The target is a PqqD family protein from a Candidatus Helarchaeota archaeon.

Target sequence: MIIEDYALKPSHLGEKVGLNAAERTIFLKNEDGNVSEVLPLVYILWRKANGVNSLEDIIEYTIQRTQKKRDFVVKIVTDVFSNLKENKLIDI

Starting nanobody: QVQLVESGGGLVQPGGSLRLSCAASGFTKDLVLVAWFRQAPGKEREGVSWLDLFFGITTYVDSVKDRFTISRHNANNTVYLQMNMLKPEDTAIYYCAAISYSNLFASTSQADYWGQGTQVTVSS

Structure prediction before any mutation:
Amino acid sequence: MIIEDYALKPSHLGEKVGLNAAERTIFLKNEDGNVSEVLPLVYILWRKANGVNSLEDIIEYTIQRTQKKRDFVVKIVTDVFSNLKENKLIDI
Amino acid sequence: QVQLVESGGGLVQPGGSLRLSCAASGFTKDLVLVAWFRQAPGKEREGVSWLDLFFGITTYVDSVKDRFTISRHNANNTVYLQMNMLKPEDTAIYYCAAISYSNLFASTSQADYWGQGTQVTVSS
């Protein structure tokens, strides 16, 4: 899936249900009860999807936080949100 | 493909220091995480330290916190593990592992790329 409308205001779905301390990963459970294990960078972006931040807002904050080039940030953010949607962890 | 090569292991007395290096080559621009794992004789492999290459966040297993420091030098695609105040229980083979952004929904022990390991022995 390709995300092209950056005015969209995504909302995370599901809940954090735990940590894997041995792996330094986070467990997110969707509303169907399926659990995904995600890296911290995925969790950070999932939290930023609060129904108020547009995708453009999230990209701009991420550029400022990471000091990485916009093209790379857009690639990572859109790929993360596409995977979150596939796992029913985001409404976008 | 990415290749990871560890170096810097050796024999050291308790209280000593070593610096491990993980040199990455190949298609490294898509990596989002580098981690150090270790495996002591007769034990399962365990995570030691993690470096998030995207946000720059570092974490450590509690047993090495304040003694080990993970860092990277972007110019040479090398991640280091500085190990201070070494103890006999730190004796293990240390492995470097890396995750690409295409594998964000997996545990770090299922990393895409692994080095061959470097032996660290802490003995008097």

All structures and binding effects here are computed rather than measured, and may be mistaken.

## Mutant 1

What does Trp50Asp, in CDR2, do to the starting design?

Result: It is predicted to bind far worse. Trp50 lies against the target's Glu23 and Arg24, and with aspartate there the binder cannot be placed reliably. Losing a broad ring and putting an acid near Glu23 could both contribute. The starting design remains the incumbent, the best so far.

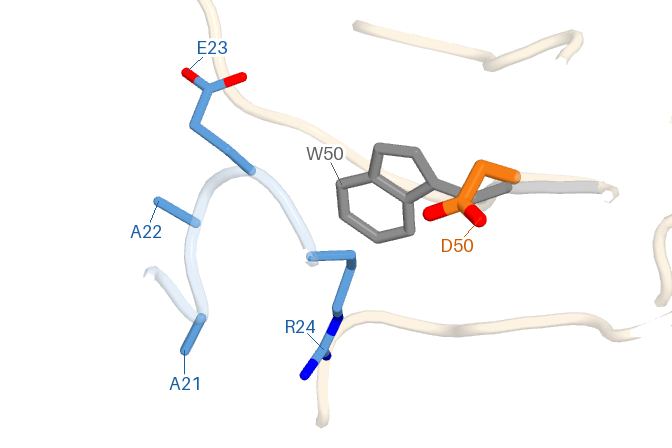
Trp50Asp laid onto the earlier pose, with the old side chain gray, the new one orange, and target residues Ala21 to Arg24 blue. These views use one predicted model apiece and draw its polar contacts as dashes; the description keeps to bonds found in a majority of the models.

## Mutant 2

How does Leu33Trp, in CDR1, fare?

Result: The modelled interface deteriorates sharply. Tryptophan rests on target Leu39, which leucine only grazed, and binder Tyr101 and Phe105 gain contacts with target Asp79 and Val80. However, binder Leu104 loses its backbone hydrogen bond to Leu39, Asp30 its salt bridge to target Lys75, and Phe105 its contact with target Ser36. The larger ring probably displaces its neighbors.

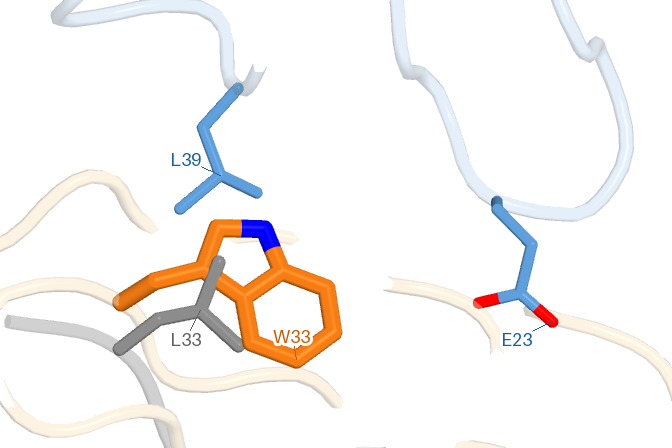
Leu33Trp beside target Glu23 and Leu39.

## Mutant 3

What follows from Phe54Pro/Phe105Ile, in CDR2 and CDR3?

Result: A much weaker binder is expected. Phe54 had contacted target Thr62, Lys68, Phe72 and Ile76, while Phe105 covered target Ser36, Val38, Val42, Asn83 and Leu84. No dependable pose emerges for the mutant. Proline may distort CDR2, or isoleucine may fill the ring's site poorly.

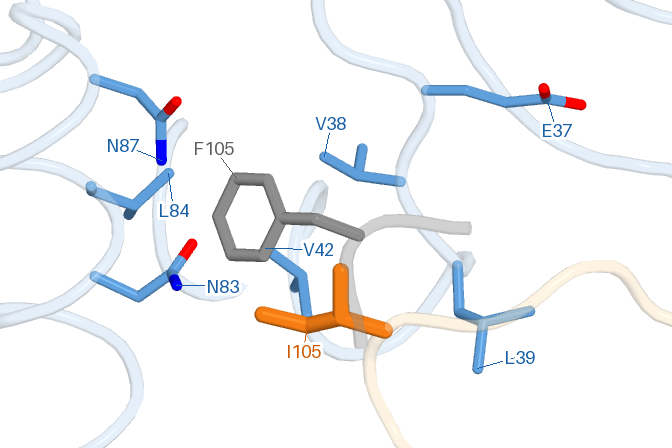
Phe105Ile among target residues including Val38, Val42, Asn83 and Leu84.

## Mutant 4

Does Leu104Arg, in CDR3, help or hurt?

Result: Predicted binding is far worse. Leucine sits against target Leu41 and Val42 and shares a backbone hydrogen bond with target Leu39. Arginine loses that bond and only skims Leu39 and Val42, suggesting that a charged group suits this hydrophobic patch poorly.

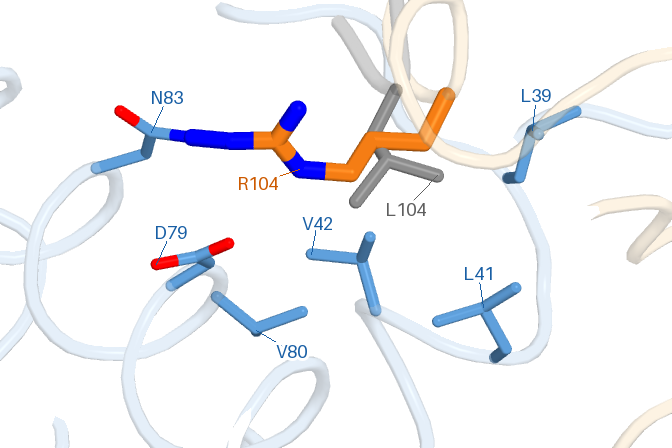
Leu104Arg with target residues including Leu39, Leu41, Val42 and Val80.

## Mutant 5

How does Phe54Val/Ser107Arg, in CDR2 and CDR3, compare with the incumbent?

Result: The modelled interface improves, and this mutant becomes the incumbent. Val54 keeps the contact with target Phe72 and trades Thr62, Lys68 and Ile76 for Leu41, a hydrophobic partner suited to valine. Arg107 stays against target Glu23 and adds a salt bridge to Glu37, while binder Leu104 now reaches target Val80. Either mutation, or both, could be responsible.

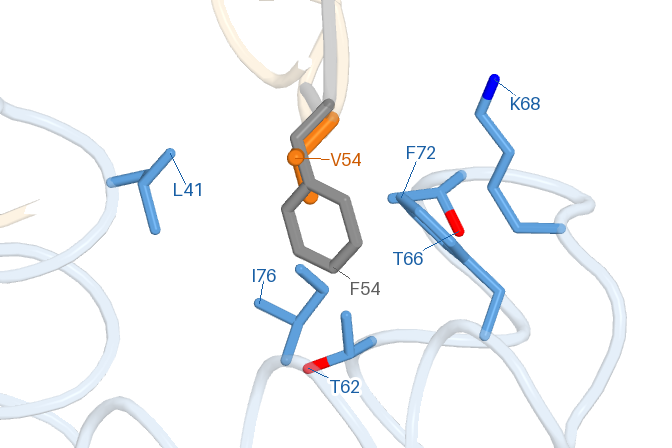
Phe54Val with target residues including Leu41, Thr62, Phe72 and Ile76.

## Mutant 6

What is the effect of Ile99Val/Thr108Ile, both in CDR3?

Result: The mutant is expected to be a far weaker binder. The shorter Val99 scarcely reaches target Leu39, on which isoleucine rested. Ile108 keeps a backbone hydrogen bond to target Glu23 but lacks the hydroxyl that bonded to that residue's side chain and backbone. Binder Phe105 also leaves target Val42. Any of these losses might matter.

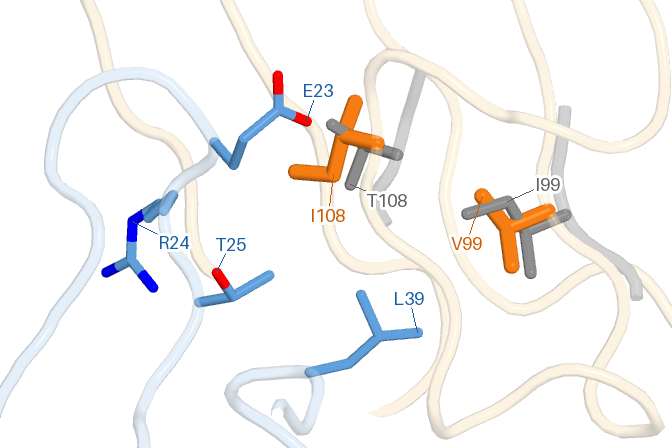
Ile99Val/Thr108Ile near target Glu23, Arg24, Thr25 and Leu39.

## Mutant 7

What happens with Ser109Arg, in CDR3?

Result: The modelled interface deteriorates greatly. Serine bonds to target Glu23 through both backbone and hydroxyl, whereas arginine merely brushes target Thr25. Other contacts go too, including the backbone bond between binder Leu104 and target Leu39. Although its charge complements glutamate, arginine seems too long for this close fit.

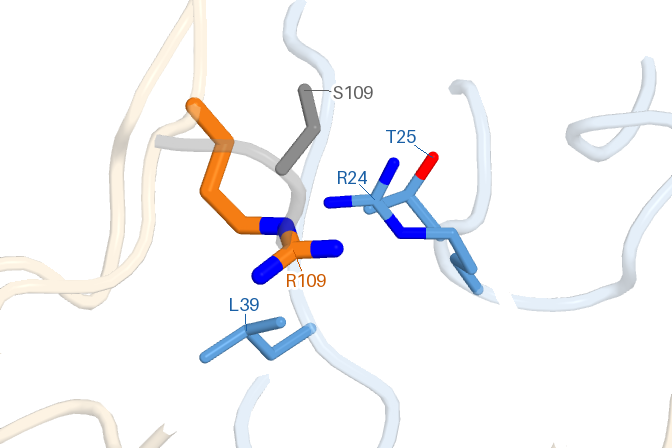
Ser109Arg, with the old binder laid onto the new pose, near target Arg24, Thr25 and Leu39.

## Mutant 8

Where does Ile57Arg/Ala106Gly, in CDR2 and CDR3, leave the design?

Result: It is predicted to bind better, and both mutations join the incumbent. Ala106 made only glancing contacts, but Gly106 forms a backbone-to-backbone hydrogen bond with target Glu37, perhaps because removing the methyl lets the loop settle against that strand. Position 57 stays peripheral, grazing target Ile44 and now Pro40. The contacts point toward glycine, though neither mutation is tested alone.

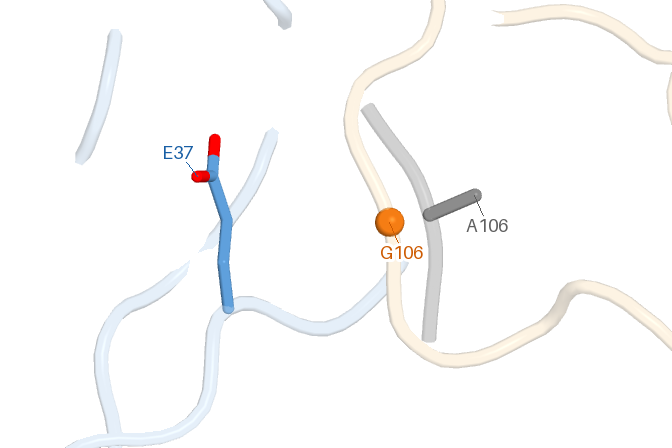
Ala106Gly beside target Glu37.

## Mutant 9

How does the design respond to Leu104Glu/Thr108Arg, in CDR3?

Result: Much worse binding is predicted, with no trustworthy placement on the target. Glutamate brings charge to where leucine met target Leu41, Val42 and Val80, and arginine removes the hydroxyl that bonded to target Glu23. Both are plausible costs.

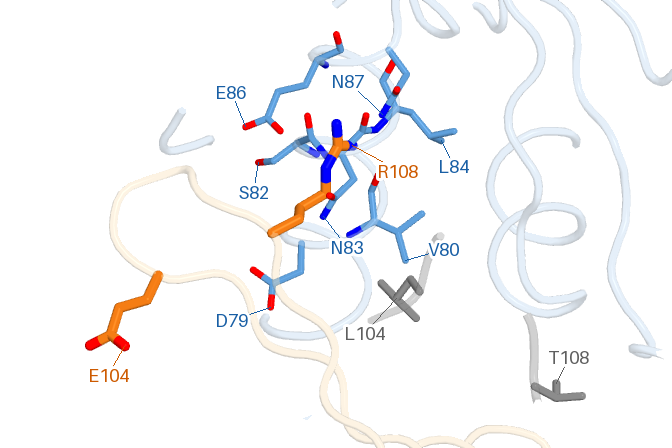
Leu104Glu/Thr108Arg laid onto the earlier pose, with target residues including Asp79, Val80 and Asn83.

## Mutant 10

What comes of Tyr101Asp/Arg107Ser, in CDR3?

Result: This is expected to be a much weaker binder, and its pose is uncertain. Tyr101 had spanned target Lys75, Ile76 and Asp79; aspartate offers less surface and may be repelled by Asp79. Serine also cannot form the salt bridge to target Glu37. This pair alone cannot separate the two effects.

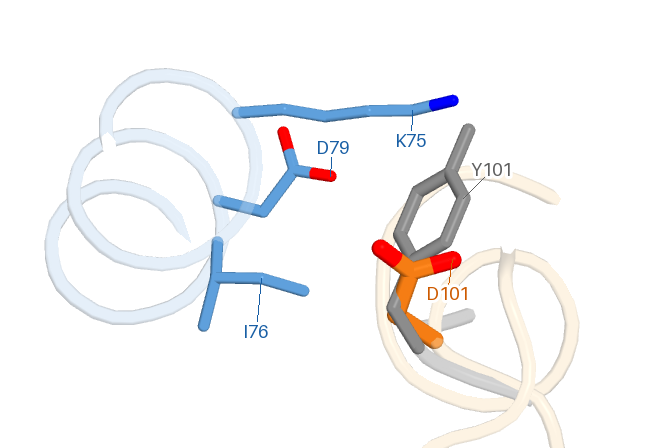
Tyr101Asp laid onto the earlier pose, beside target Lys75, Ile76 and Asp79.

## Mutant 11

How does Phe55Ala/Tyr101Val, in CDR2 and CDR3, perform?

Result: The modelled interface deteriorates markedly. Phe55 nestles among target Leu41, Ile44, Leu45, Thr62, Arg65 and Thr66, but alanine retains only a faint contact with Thr66. Val101 holds target Ile76 while giving up Lys75 and Asp79, and binder Val32 leaves Leu41. The smaller side chains probably cover too little of the target's helices.

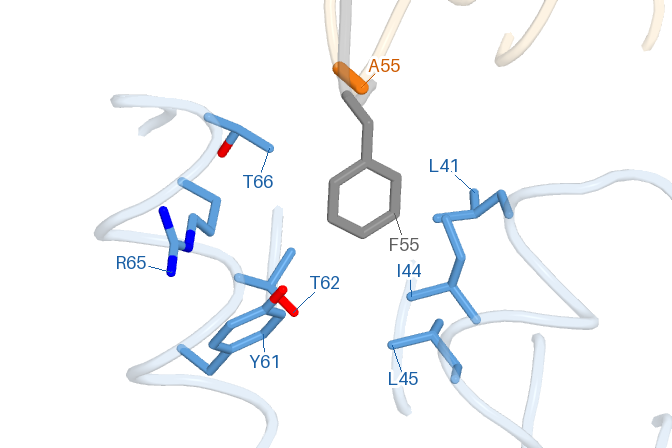
Phe55Ala amid target residues including Leu41, Ile44, Leu45, Thr62 and Thr66.

## Mutant 12

What does Arg57Asp/Phe105His, in CDR2 and CDR3, bring?

Result: The mutant is predicted to bind far worse. Position 57, previously marginal, gains a salt bridge to target Arg65. Yet His105 only grazes target Glu37, abandoning the patch around target Val38, Val42 and Leu84 that phenylalanine occupied. The likeliest reading is that the more polar ring loses more than the new charge pair supplies.

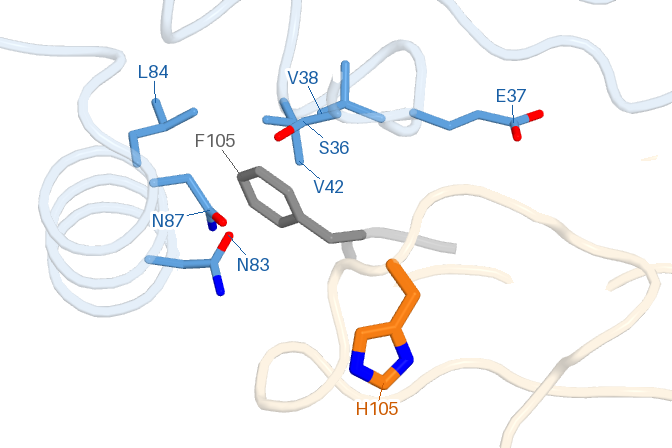
Phe105His with target residues including Glu37, Val38, Val42 and Leu84.

## Mutant 13

Does Gly106Thr/Arg107Asp, in CDR3, change the prediction?

Result: A far weaker binder is expected, and no reliable complex is obtained. In the incumbent both positions engage target Glu37, one by a backbone bond and the other by a salt bridge. Threonine may crowd the backbone pairing, while aspartate could be repelled by target Glu23 and Glu37.

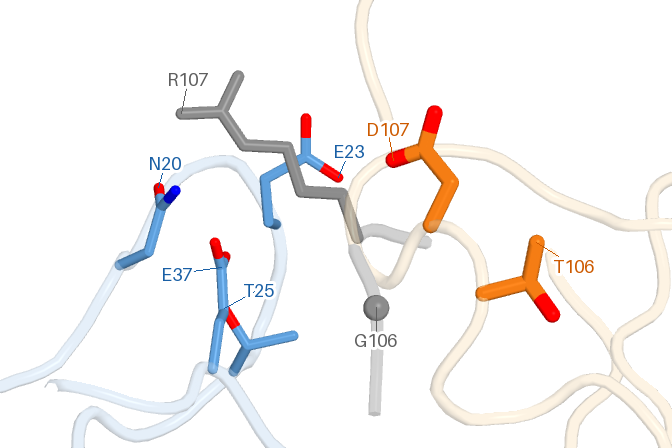
Gly106Thr/Arg107Asp laid onto the earlier pose, near target Asn20, Glu23, Thr25 and Glu37.

## Mutant 14

What about Gly106Lys/Ser109Tyr, also in CDR3?

Result: Binding is predicted to be much worse, with the pose unresolved. Gly106 and Ser109 had hydrogen-bonded to target Glu37 and Glu23, respectively. Bulky replacements plausibly prevent so close an approach.

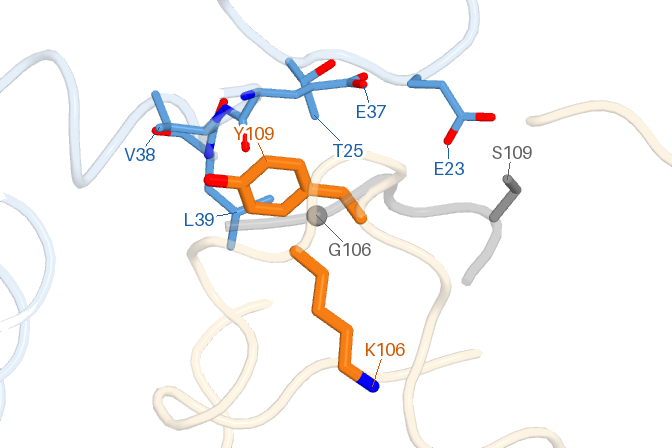
Gly106Lys/Ser109Tyr laid onto the earlier pose, with target residues including Glu23, Glu37 and Leu39.

## Mutant 15

How does Asp52Leu, in CDR2, turn out?

Result: The modelled interface deteriorates substantially. Aspartate lightly touches target Leu41, and leucine adds only slight contact with Pro40 and Ile44. Binder Val54 swaps target Phe72 for Thr66 and Phe55 gains target Tyr61, while Asp30 loses its salt bridge to target Lys75 and Tyr101 leaves target Asp79. Asp52 may help position the loops, since its own contact does not explain the outcome.

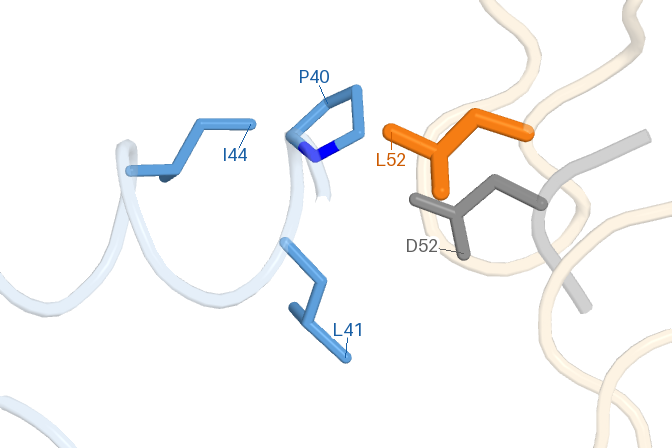
Asp52Leu beside target Pro40, Leu41 and Ile44.

## Mutant 16

What does Leu104Met, in CDR3, do?

Result: It is expected to give a stronger binder, which becomes the incumbent. Methionine preserves the backbone bond to target Leu39 and the contacts with Leu41, Val42 and Val80, and also lies against target Leu39, Ile76 and Asp79. Its flexible, unbranched chain appears to fill this mostly hydrophobic site more fully, although binder Phe105 loses touch with target Ser36 and Asn87.

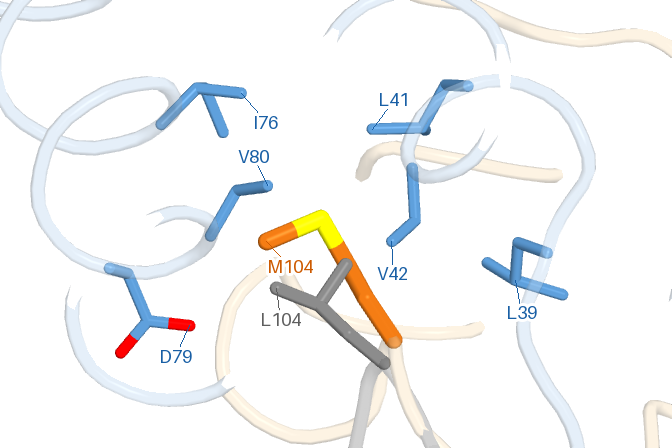
Leu104Met among target Leu39, Leu41, Val42, Ile76, Asp79 and Val80.

## Mutant 17

How does Arg107Ser, in CDR3, fare by itself?

Result: Predicted binding is about unchanged, and the incumbent keeps arginine. Serine still contacts target Glu23 but loses the salt bridge to Glu37, while binder Phe105 regains target Ser36. The bridge thus seems dispensable here. That hints that Phe54Val mattered more in mutant 5, and Tyr101Asp in mutant 10, though the backgrounds differ.

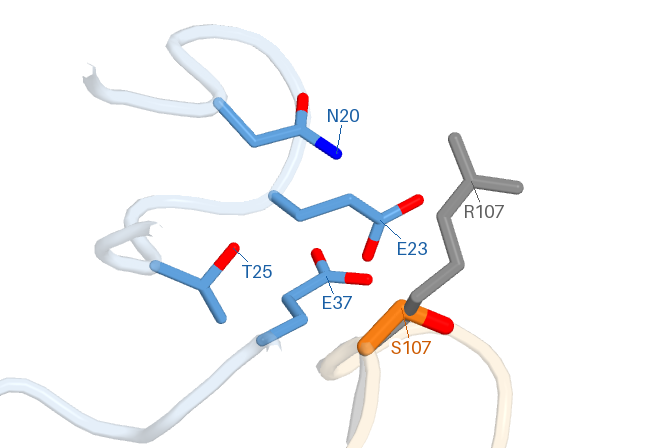
Arg107Ser near target Asn20, Glu23, Thr25 and Glu37.

## The final design

The best design is mutant 16, carrying Phe54Val/Ile57Arg/Leu104Met/Ala106Gly/Ser107Arg. It is predicted to bind far better than the start, with a confidently modelled interface.

Final sequence: QVQLVESGGGLVQPGGSLRLSCAASGFTKDLVLVAWFRQAPGKEREGVSWLDLVFGRTTYVDSVKDRFTISRHNANNTVYLQMNMLKPEDTAIYYCAAISYSNMFGRTSQADYWGQGTQVTVSS

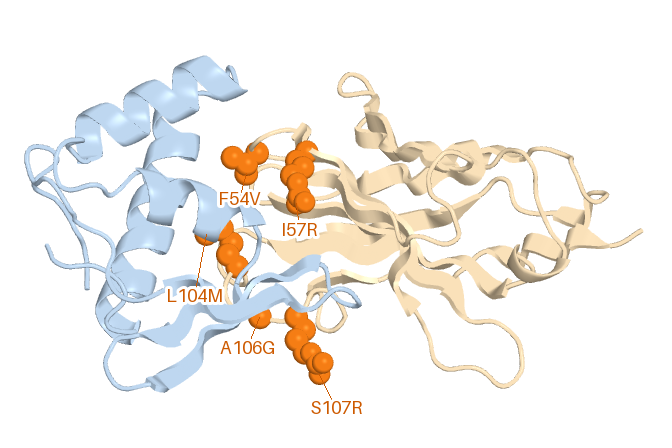
The whole final complex, with the target pale blue, the binder pale orange, and side chains that differ from the start as orange spheres.

## What this target wants

The predictions favor hydrophobic coverage of the target's helices. The clearest case is binder position 104, beside target Leu41, Val42 and Val80, where methionine outdoes leucine and arginine fares badly. The binder's Phe55, Tyr101 and Phe105 appear to need their large rings, while valine suffices at 54, although this evidence comes from paired mutations.

They also favor small residues that hydrogen-bond at close range: binder Gly106 with the backbone of target Glu37, and binder Thr108 and Ser109 with target Glu23. Binder position 107 accepts arginine or serine, and Trp50 and Asp52 are best retained.

On the binder, the predictions argue against charge at 104, bulk at 33 or 109 and probably 106, and possibly acids at 101 or 107. A new contact or salt bridge is no assurance of better predicted binding when established packing or backbone bonds are lost along with it.